A helix studded with charges, lying beside a strand with an exposed backbone edge, poses an awkward chemical problem. A binder has to cover the greasy patches while replacing the water it strips from acids, arginines and backbone amides. That was the site here, on a bacterial DUF503 domain-containing protein, and the binder was a nanobody. Every structure and binding outcome below was computed, and nothing was measured at the bench.

Target: MDDVRIYTGTLIADLLYSSARSLKERRGPLRAISQRLRNNDFAVAQVGPADRVQRVFLAVTAVSGREGLLQKRLDEAERIIFAGEFEVADLRRVITSETFHSY

Starting nanobody: EVQLVESGGGLVQAGGSLRLSCAASGSTVSGNHMGWYRQAPGKQRVVVASISPFDITYYSNSVKGRFTISRDNAKNTVYLQMNSLKPEDTAVYYCWLNVGSSNHYWGQGTQVTVSS

The predicted pose of the binder on its target:
Amino acid sequence: MDDVRIYTGTLIADLLYSSARSLKERRGPLRAISQRLRNNDFAVAQVGPADRVQRVFLAVTAVSGREGLLQKRLDEAERIIFAGEFEVADLRRVITSETFHSY
Amino acid sequence: EVQLVESGGGLVQAGGSLRLSCAASGSTVSGNHMGWYRQAPGKQRVVVASISPFDITYYSNSVKGRFTISRDNAKNTVYLQMNSLKPEDTAVYYCWLNVGSSNHYWGQGTQVTVSS
């Protein structure tokens, strides 16, 4: 039986939108960055507190059979985040690996 | 145990330059996601620069064109070259290092003060 190696990586971005005065004002920028990430085949979720007008936490996840390729995918996610309208307060990569055992 | 030690901060007049250094021990800087963030008193922390495992760099809009992140794998050190400094750049600067699956490290910080 062959083992299958899986790498899952999440870029967690703590984002600021200091000019927003309401949740409505950040909705367009948040939708835009999320859609760009999804169009590049990332899984995207807003996580943590949803009621902060000027702060949002975004989780962006990819999967690969090779860690080097996963890291390059996270590089692309980071590029998209830095190109957006949000200022980045914190940025973290969380990478996990698993071996799927065939029985 | 991973340790990061920042140095190179200080007092400088507006328009001046400083080069910050982040010496790592207990892990390599090569092939790891690293960066710099800063925090001024009463302000939210912000990431000013990052460098990917493949040496791809990113900058906040407030420092693009003025700051450059780089690393020297032989010295196990990451740098932040800060040019055209402004009073708004006054902050404590911290480097950070991401090692392995979820290990994040950062140093004690180095103060940068830009006078007008």
């Amino acid at each position: 039986m062959d083992d299958v190696r899986i790498y899952t990586g999440t870029l967690i971005a703590d984002l600021l939108y200091s000019s927003a005065r309401s949740l409505k004002e950040r909705r367009g920028p948040l939708r835009a960055i999320s859609q760009r990430l999804r169009n590049n085949d990332f899984a995207v979720a807003q996580v943590g507190p949803a009621d902060r007008v000027q702060r949002v936490f975004l989780a962006v996840t990819a999967v690969s059979g090779r860690e080097g390729l996963l890291q390059k995918r996270l590089d692309e996610a980071e590029r998209i985040i830095f190109a957006g309208e949000f200022e980045v307060a914190d940025l973290r990569r969380v990478i996990t690996s698993e071996t799927f055992h065939s029985y | 145990e991973v340790q990061l030690v920042e140095s190179g901060g200080g007092l400088v007049q507006a328009g001046g330059s400083l080069r910050l250094s982040c010496a790592a021990s207990g892990s390599t800087v090569s092939g790891n996601h690293m960066g710099w963030y800063r925090q001024a008193p009463g302000k939210q922390r912000v990431v000013v620069a990052s460098i990917s495992p493949f040496d791809i760099t990113y900058y906040s809009n407030s420092v693009k064109g003025r700051f450059t992140i780089s690393r020297d794998n032989a010295k196990n050190t990451v740098y932040l070259q800060m040019n055209s400094l402004k009073p708004e750049d006054t902050a404590v600067y911290y480097c950070w290092l991401n090692v392995g699956s979820s290990n994040h490290y950062w140093g004690q910080g180095t103060q940068v003060t830009v006078s007008s």

Numbering runs sequentially along each chain and follows no antibody scheme. All substitutions were in the binder.

The first mutant combined H33W in CDR1 with N98Q in CDR3. His33 had hydrogen-bonded to the target's Glu78 and rested against Leu91 and Arg93, while Asn98 bonded to the Arg93 backbone. The prediction was that the pair strengthened binding, so it became the best design so far. Both hydrogen bonds survived, and Trp33 also reached the target's Leu11 and Arg92. The larger ring plausibly filled more space between helix and strand, though Gln98 may have contributed.

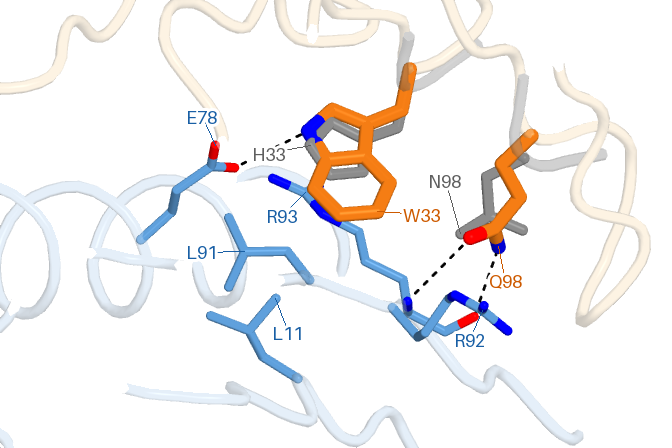
H33W and N98Q beside the target's Leu11, Glu78, Leu91, Arg92 and Arg93, with old side chains gray, new ones orange and target residues blue. In every panel, a dashed line is a polar contact in that particular model; the description keeps to bonds found in a majority of the models.

Next came F54G with Q98D. Phe54, in CDR2, had covered Gly68, Gln71 and Lys72 of the target helix, and Gln98 had held the Arg93 backbone. This mutant was predicted to fall far short of the best design so far. No reliable binding pose emerged, so I can only speculate: glycine removes a packing surface, and aspartate's side chain cannot donate a hydrogen bond as glutamine's does.

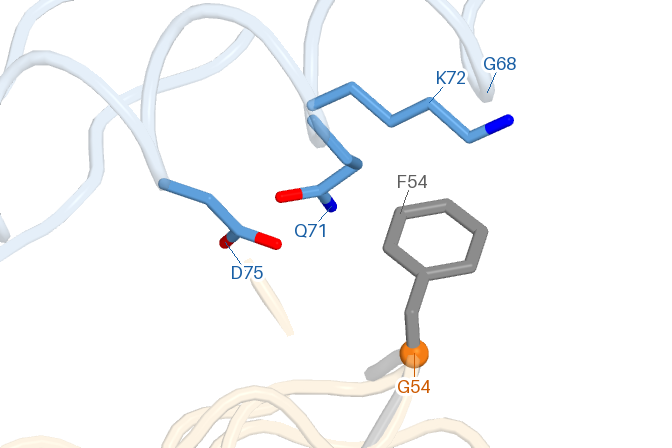
F54G, laid onto the earlier design's pose, near the target's Gly68, Gln71, Lys72 and Asp75.

F54L changed the same helix contact, together with S101N in CDR3, where serine had paired backbone to backbone with the target's Ile95. Here is what the pair did: it raised predicted affinity, and both substitutions were kept. Leu54 still covered the target's Gln71 and Lys72, while Asn101 bonded to the Ile95 backbone and added packing on Val94. The binder's Ile56 and Tyr58 now packed against the target's Asp75, perhaps because the smaller leucine let CDR2 settle differently.

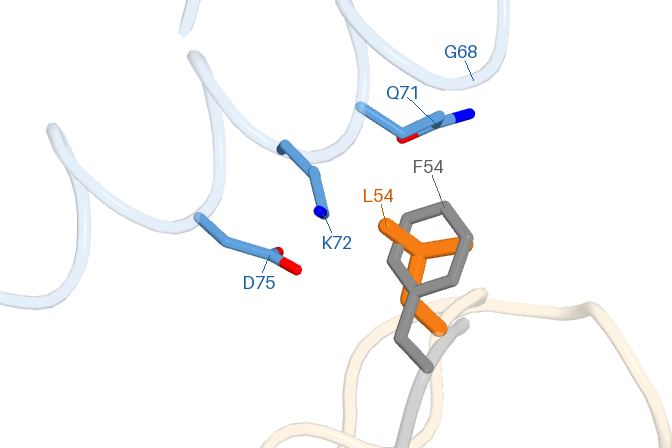
F54L beside the target's Gly68, Gln71, Lys72 and Asp75.

M34V was tried with H104Y. Met34 had no lasting target contact, and His104 had packed against and hydrogen-bonded to the target's Arg92. With these introduced, the modelled complex was much weaker. Tyr104 stayed on Arg92 and bonded to the Leu91 backbone, which hardly explains the drop. Position 34 usually points into a nanobody's core, so valine may have undermined the support for neighbouring Trp33.

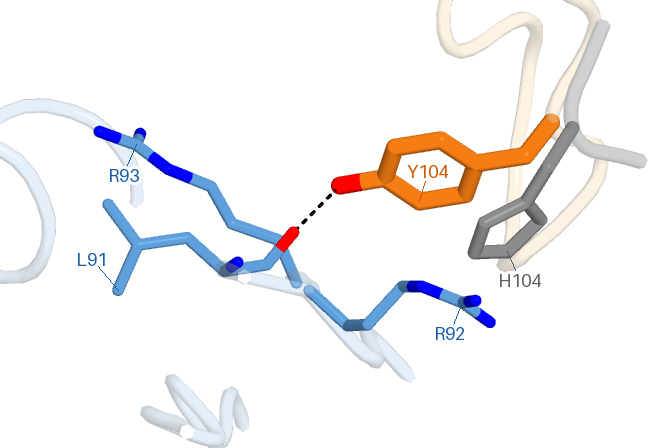
H104Y beside the target's Leu91, Arg92 and Arg93.

S52G and I56Q altered two CDR2 residues that met the target's Asp75, the serine through a hydrogen bond and the isoleucine through packing. In this binder they reduced predicted binding. Gln56 supplied its own bond to Asp75, but Gly52 made no regular contact, and Trp33 lost the target's Leu11, Leu91 and Arg92. Moving the donor along the loop apparently failed to preserve the fit.

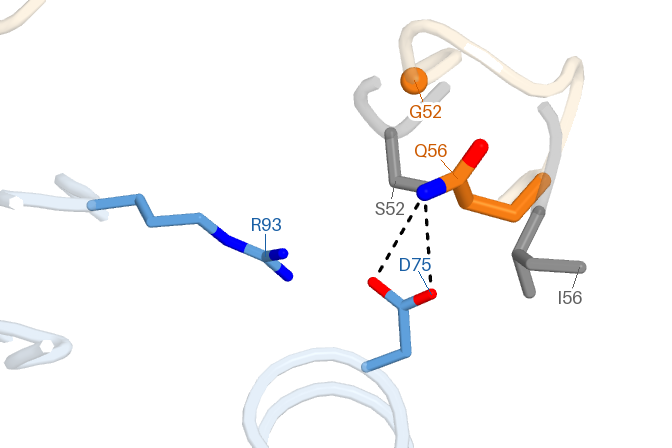
I56Q and S52G with the target's Asp75 and Arg93.

Y58R came with N101R. Tyr58, in CDR2, had lain across the target's Asp75, Glu78, Arg79 and Phe82, bonding to the Asp75 backbone, while Asn101 had held Val94 and Ile95. The expectation from the model was weaker binding. Arg101 gained a salt bridge to the target's Glu67, but Arg58 sat close to the target's Arg79, and that repulsion may have outweighed the gain.

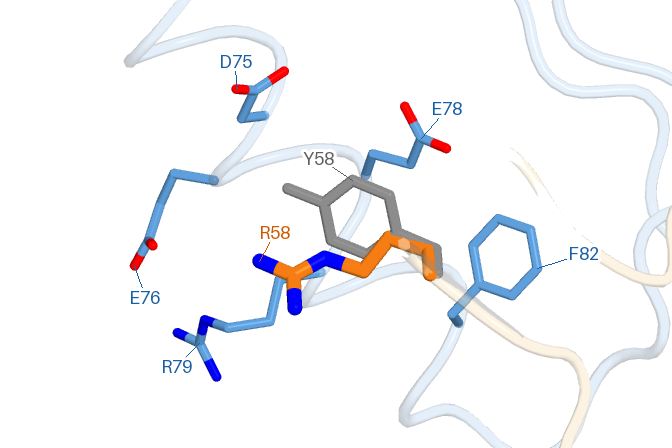
Y58R among the target's Asp75, Glu76, Glu78, Arg79 and Phe82.

Another mutant paired S52R with Y58V, replacing the serine bonded to the target's Asp75 and the tyrosine spanning the helix. It was predicted to underperform the best design so far by a wide margin. Arg52 formed salt bridges to the target's Asp75 and Glu78, but also pressed against the like-charged Arg93. Val58 reached only Glu78 and Phe82, and the binder's Trp33 lost Leu11 and Glu78. The new bridges seem to have cost too much packing.

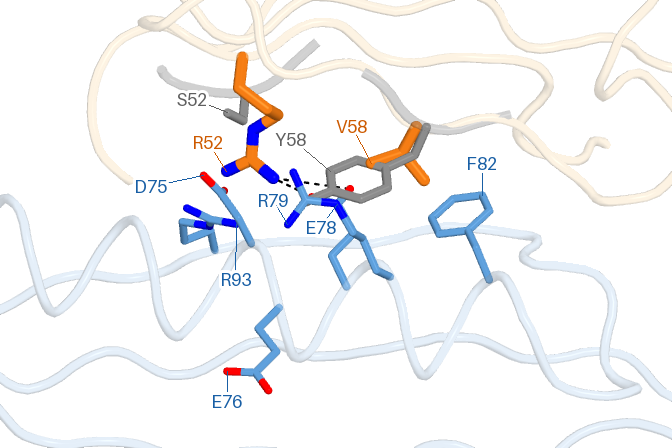
Y58V and S52R with the target's Asp75, Glu78, Arg79, Phe82 and Arg93.

S52R was then combined with Y58M, replacing those same two helix contacts. The computed effect was lower affinity than the best design so far, though the drop was smaller than with valine. Met58 covered all four target residues that tyrosine had. Since the two mutants differed only at position 58, longer reach probably explains the gap. Arg52 again crowded the target's Arg93, and the binder's Ser50 lost its bond to Glu78.

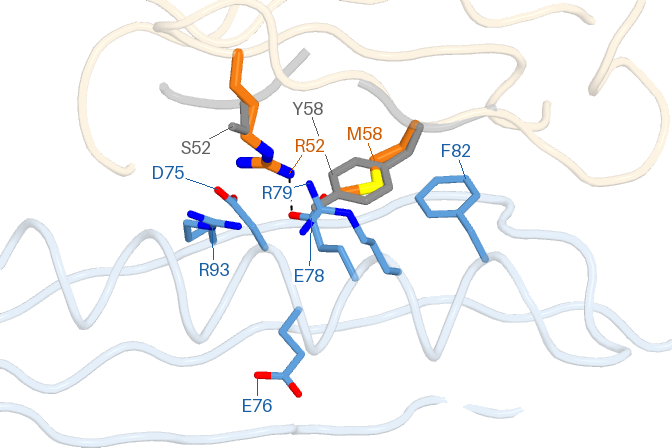
Y58M and S52R with the target's Asp75, Glu78, Arg79, Phe82 and Arg93.

L54G and Q98R replaced the leucine on the target's Gln71 and Lys72 and the glutamine bonded to its Arg93 backbone. Once they were introduced, the predicted complex was far weaker, with no trustworthy pose. An arginine near the target's Arg92 and Arg93 could be repelled. However, both mutants without a clear pose shared Gly54, so the charge at 98 cannot be singled out.

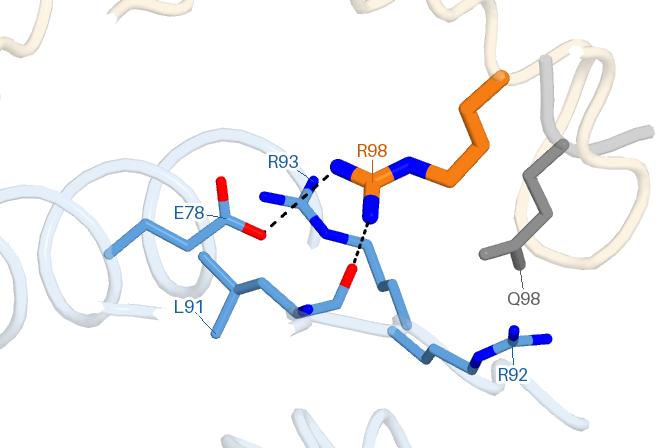
Q98R near the target's Glu78, Leu91, Arg92 and Arg93.

L54F, at the contact with the target's Gln71 and Lys72, was paired with N101Q, where asparagine had touched Val94 and Ile95. In this binder the pair reduced modelled binding. Phe54 regained the target's Gly68, and Gln101 held Ile95 and bonded to Ser97 but left Val94. The binder's Tyr37 lost the target's Asp90, and Ile56 lost Asp75, suggesting that the larger side chains shifted the whole binder.

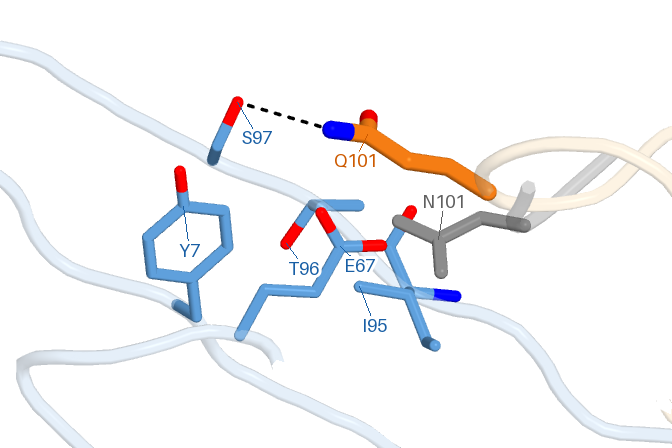
N101Q, with the old binder laid onto the new pose, near the target's Tyr7, Glu67, Ile95, Thr96 and Ser97.

Y59H accompanied N101Y. Tyr59, in CDR2, had only grazed the target's Phe82, while Asn101 had sat on Val94 and Ile95. The calculation suggested that these weakened binding. His59 remained peripheral, and Tyr101 kept Ile95 and bonded to the target's Glu67. Like arginine and glutamine before it, it gave up Val94, so reaching farther may have displaced the loop.

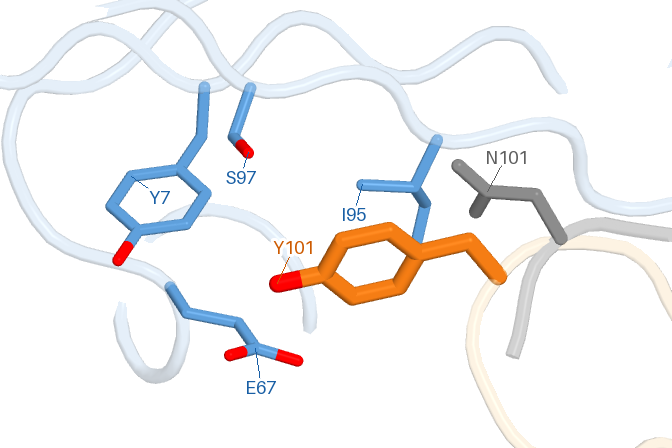
N101Y, with the old binder laid onto the new pose, near the target's Tyr7, Glu67, Ile95 and Ser97.

W33H and Q98N restored two starting residues, replacing the tryptophan between the target's helix and strand and the glutamine on its Arg93 backbone. This version was predicted to bind less well than the best design so far. His33 bonded to the target's Glu78 but missed Leu11 and Arg92, Asn98 kept the backbone bond, and Asn101 lost Val94 and its bond to Ile95. That supported the Trp33 and Gln98 pair without separating their roles.

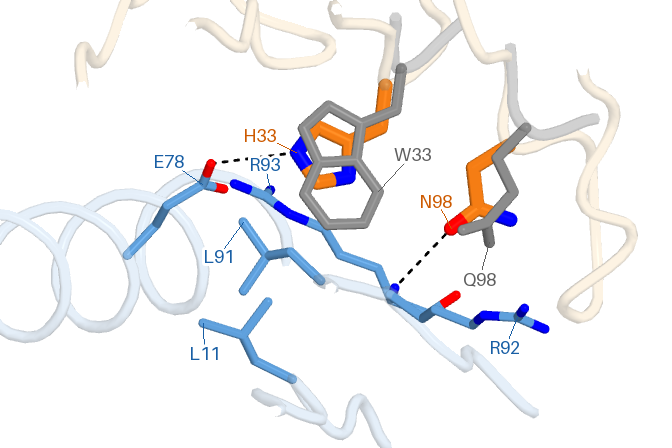
W33H and Q98N beside the target's Leu11, Glu78, Leu91, Arg92 and Arg93.

N32Q was tested with Y58I. Asn32, in CDR1, had no consistent target contact, whereas Tyr58 had spanned the helix and bonded to the target's Asp75 backbone. As for their effect, predicted affinity rose, making this the best design so far. Ile58 packed on the target's Asp75, Glu78, Arg79 and Phe82 without that bond, and the binder's Ser60 now met Phe82. A compact hydrophobe may have allowed a closer approach, although Gln32, still off the target, could have helped indirectly.

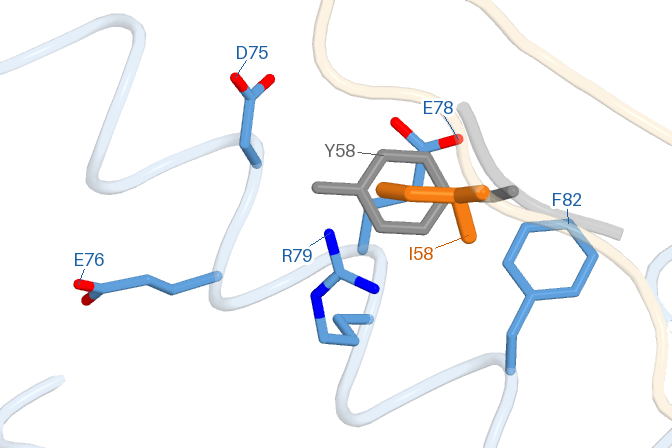
Y58I among the target's Asp75, Glu76, Glu78, Arg79 and Phe82.

S52Y and Y59F replaced the serine bonded to the target's Asp75 and the tyrosine that skimmed Phe82. With both in place, the computed complex was much weaker. Phe59 stayed marginal. Tyr52 packed on the target's Glu78 and Arg93 and bonded to Glu78, while Trp33 lost both Glu78 and Leu11. As with arginine, bulk at 52 appeared to compete with the tryptophan.

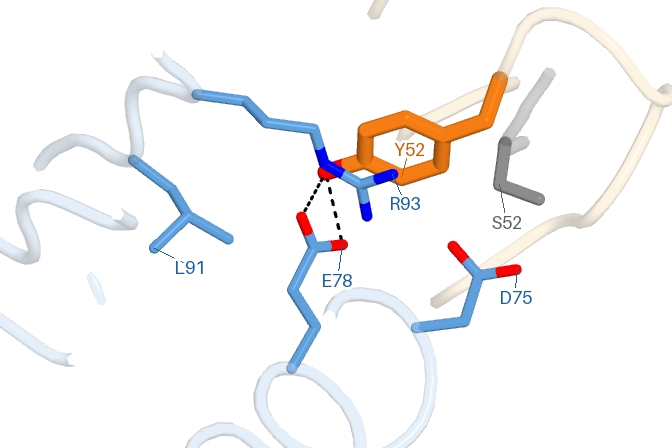
S52Y with the target's Asp75, Glu78, Leu91 and Arg93.

N101S came with H104R. Asn101 had touched the target's Val94 and bonded to the Ile95 backbone, and His104 had packed on Arg92 and bonded to the Leu91 backbone. In this binder the pair left predicted binding about the same, and it was not carried forward. Both backbone bonds remained, though the Val94 contact went. Arg104 gained a salt bridge to the target's Asp90 while sitting near Arg92, so attraction and repulsion may have cancelled.

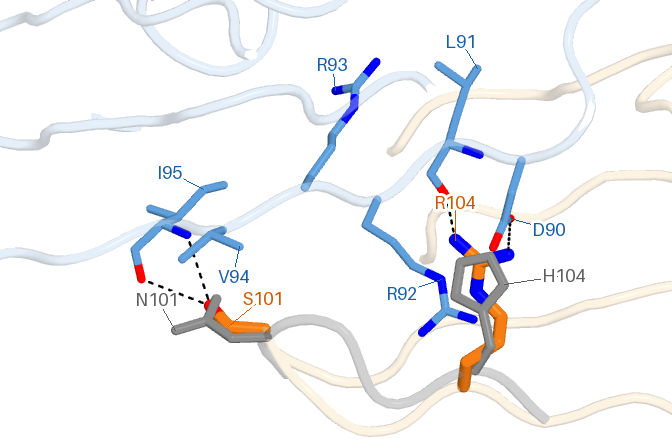
H104R and N101S along the target strand from Asp90 to Ile95.

S50G and P53L changed two CDR2 residues, a serine bonded to the target's Glu78 and a proline resting on Gln71. The model's estimate was that they weakened binding. Leu53 still touched Gln71, but Gly50 offered Glu78 nothing, and the binder's Ile58 and Ser60 lost the target's Arg79 and Phe82, respectively. Losing a hydroxyl and proline's rigidity probably loosened the loop.

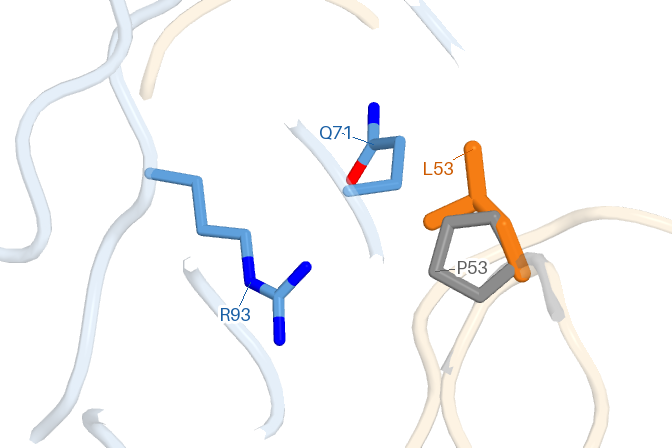
P53L with the target's Gln71 and Arg93.

L54F and I58Y put aromatics back where leucine had covered the target's Gln71 and Lys72 and isoleucine had spanned Asp75 to Phe82. The resulting binder was predicted to trail the best design so far. Contact with the target's Gly68 and the Asp75 backbone bond returned, but the binder's Pro53, Ile56 and Ser60 lost their packing. The rings may have propped CDR2 away from the helix.

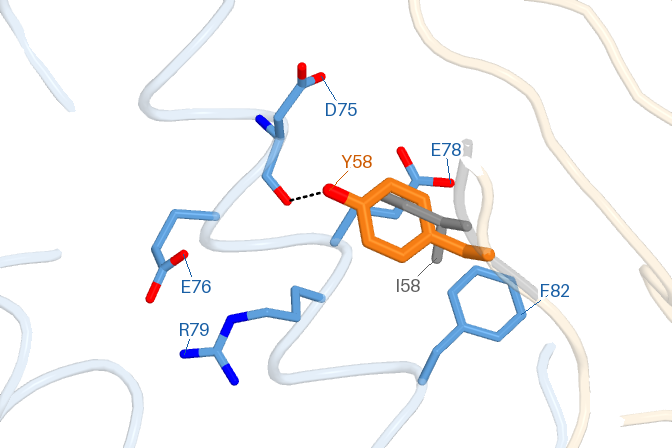
I58Y among the target's Asp75, Glu76, Glu78, Arg79 and Phe82.

L54T was paired with Q98I, replacing the leucine on the target's Gln71 and Lys72 and the glutamine that packed on Arg93 and bonded to its backbone. The result was lower predicted affinity. Thr54 traded its packing for a bond to the target's Asp75, Ile98 only brushed Leu91 and Arg92, and Trp33 lost its bond to Glu78. One new hydrogen bond probably could not repay those losses.

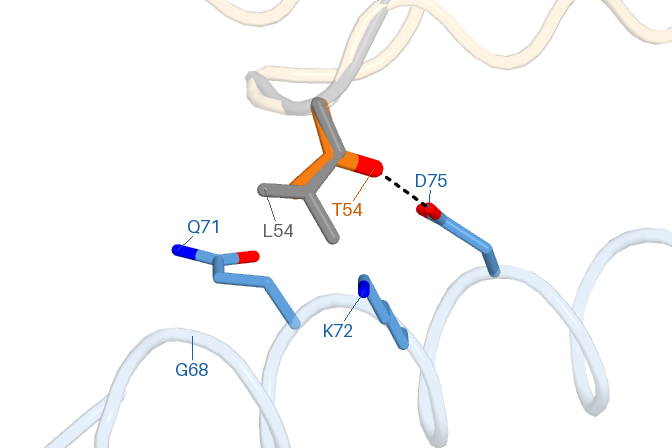
L54T beside the target's Gly68, Gln71, Lys72 and Asp75.

The best design overall carried N32Q, H33W, F54L, Y58I, Q98 in place of asparagine (N98Q) and S101N. It was predicted to bind far better than the starting nanobody, with a confidently modelled interface.

Final nanobody: EVQLVESGGGLVQAGGSLRLSCAASGSTVSGQWMGWYRQAPGKQRVVVASISPLDITIYSNSVKGRFTISRDNAKNTVYLQMNSLKPEDTAVYYCWLQVGNSNHYWGQGTQVTVSS

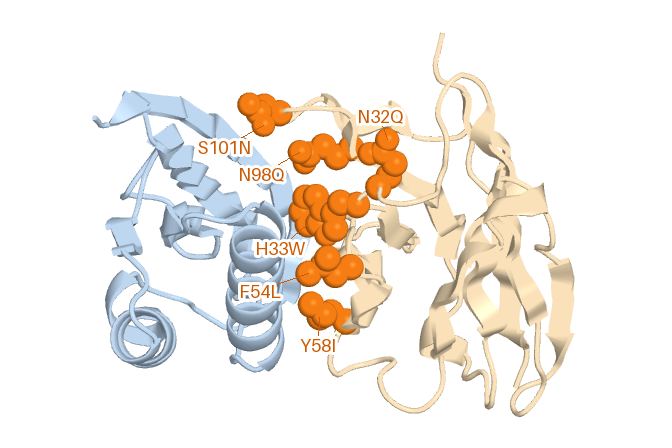
The whole final complex, with the target pale blue, the binder pale orange and side chains that differ from the start as orange spheres.

So what does this target want? Because substitutions came in pairs, single-position preferences remain inferences. The predictions favored tryptophan at binder position 33, bridging the target's Leu11, Glu78 and Leu91 to Arg93. Against the helix, they favored medium aliphatic side chains, Leu54 on Gln71 and Lys72 and Ile58 reaching from Asp75 to Phe82, with small hydroxyl donors at 50 and 52 serving Glu78 and Asp75.

Along the strand, they favored neutral partners for the target's backbone: Gln98 at Arg93, a short polar residue at 101 by Ile95, and His104 at Leu91, where arginine was tolerated alongside Ser101. The unchanged framework also carried the interface, with the binder's Tyr37 and Arg45 holding the target's Asp90 and Val47 pairing with Val88.

The predictions disfavored mutants with glycine at 50, 52 or 54, bulk at 52 or 101, arginine or valine at 58, charge or isoleucine at 98, or Val34 with Tyr104. New salt bridges never brought a predicted gain, and on this closely charged surface they often placed an arginine beside one of the target's own.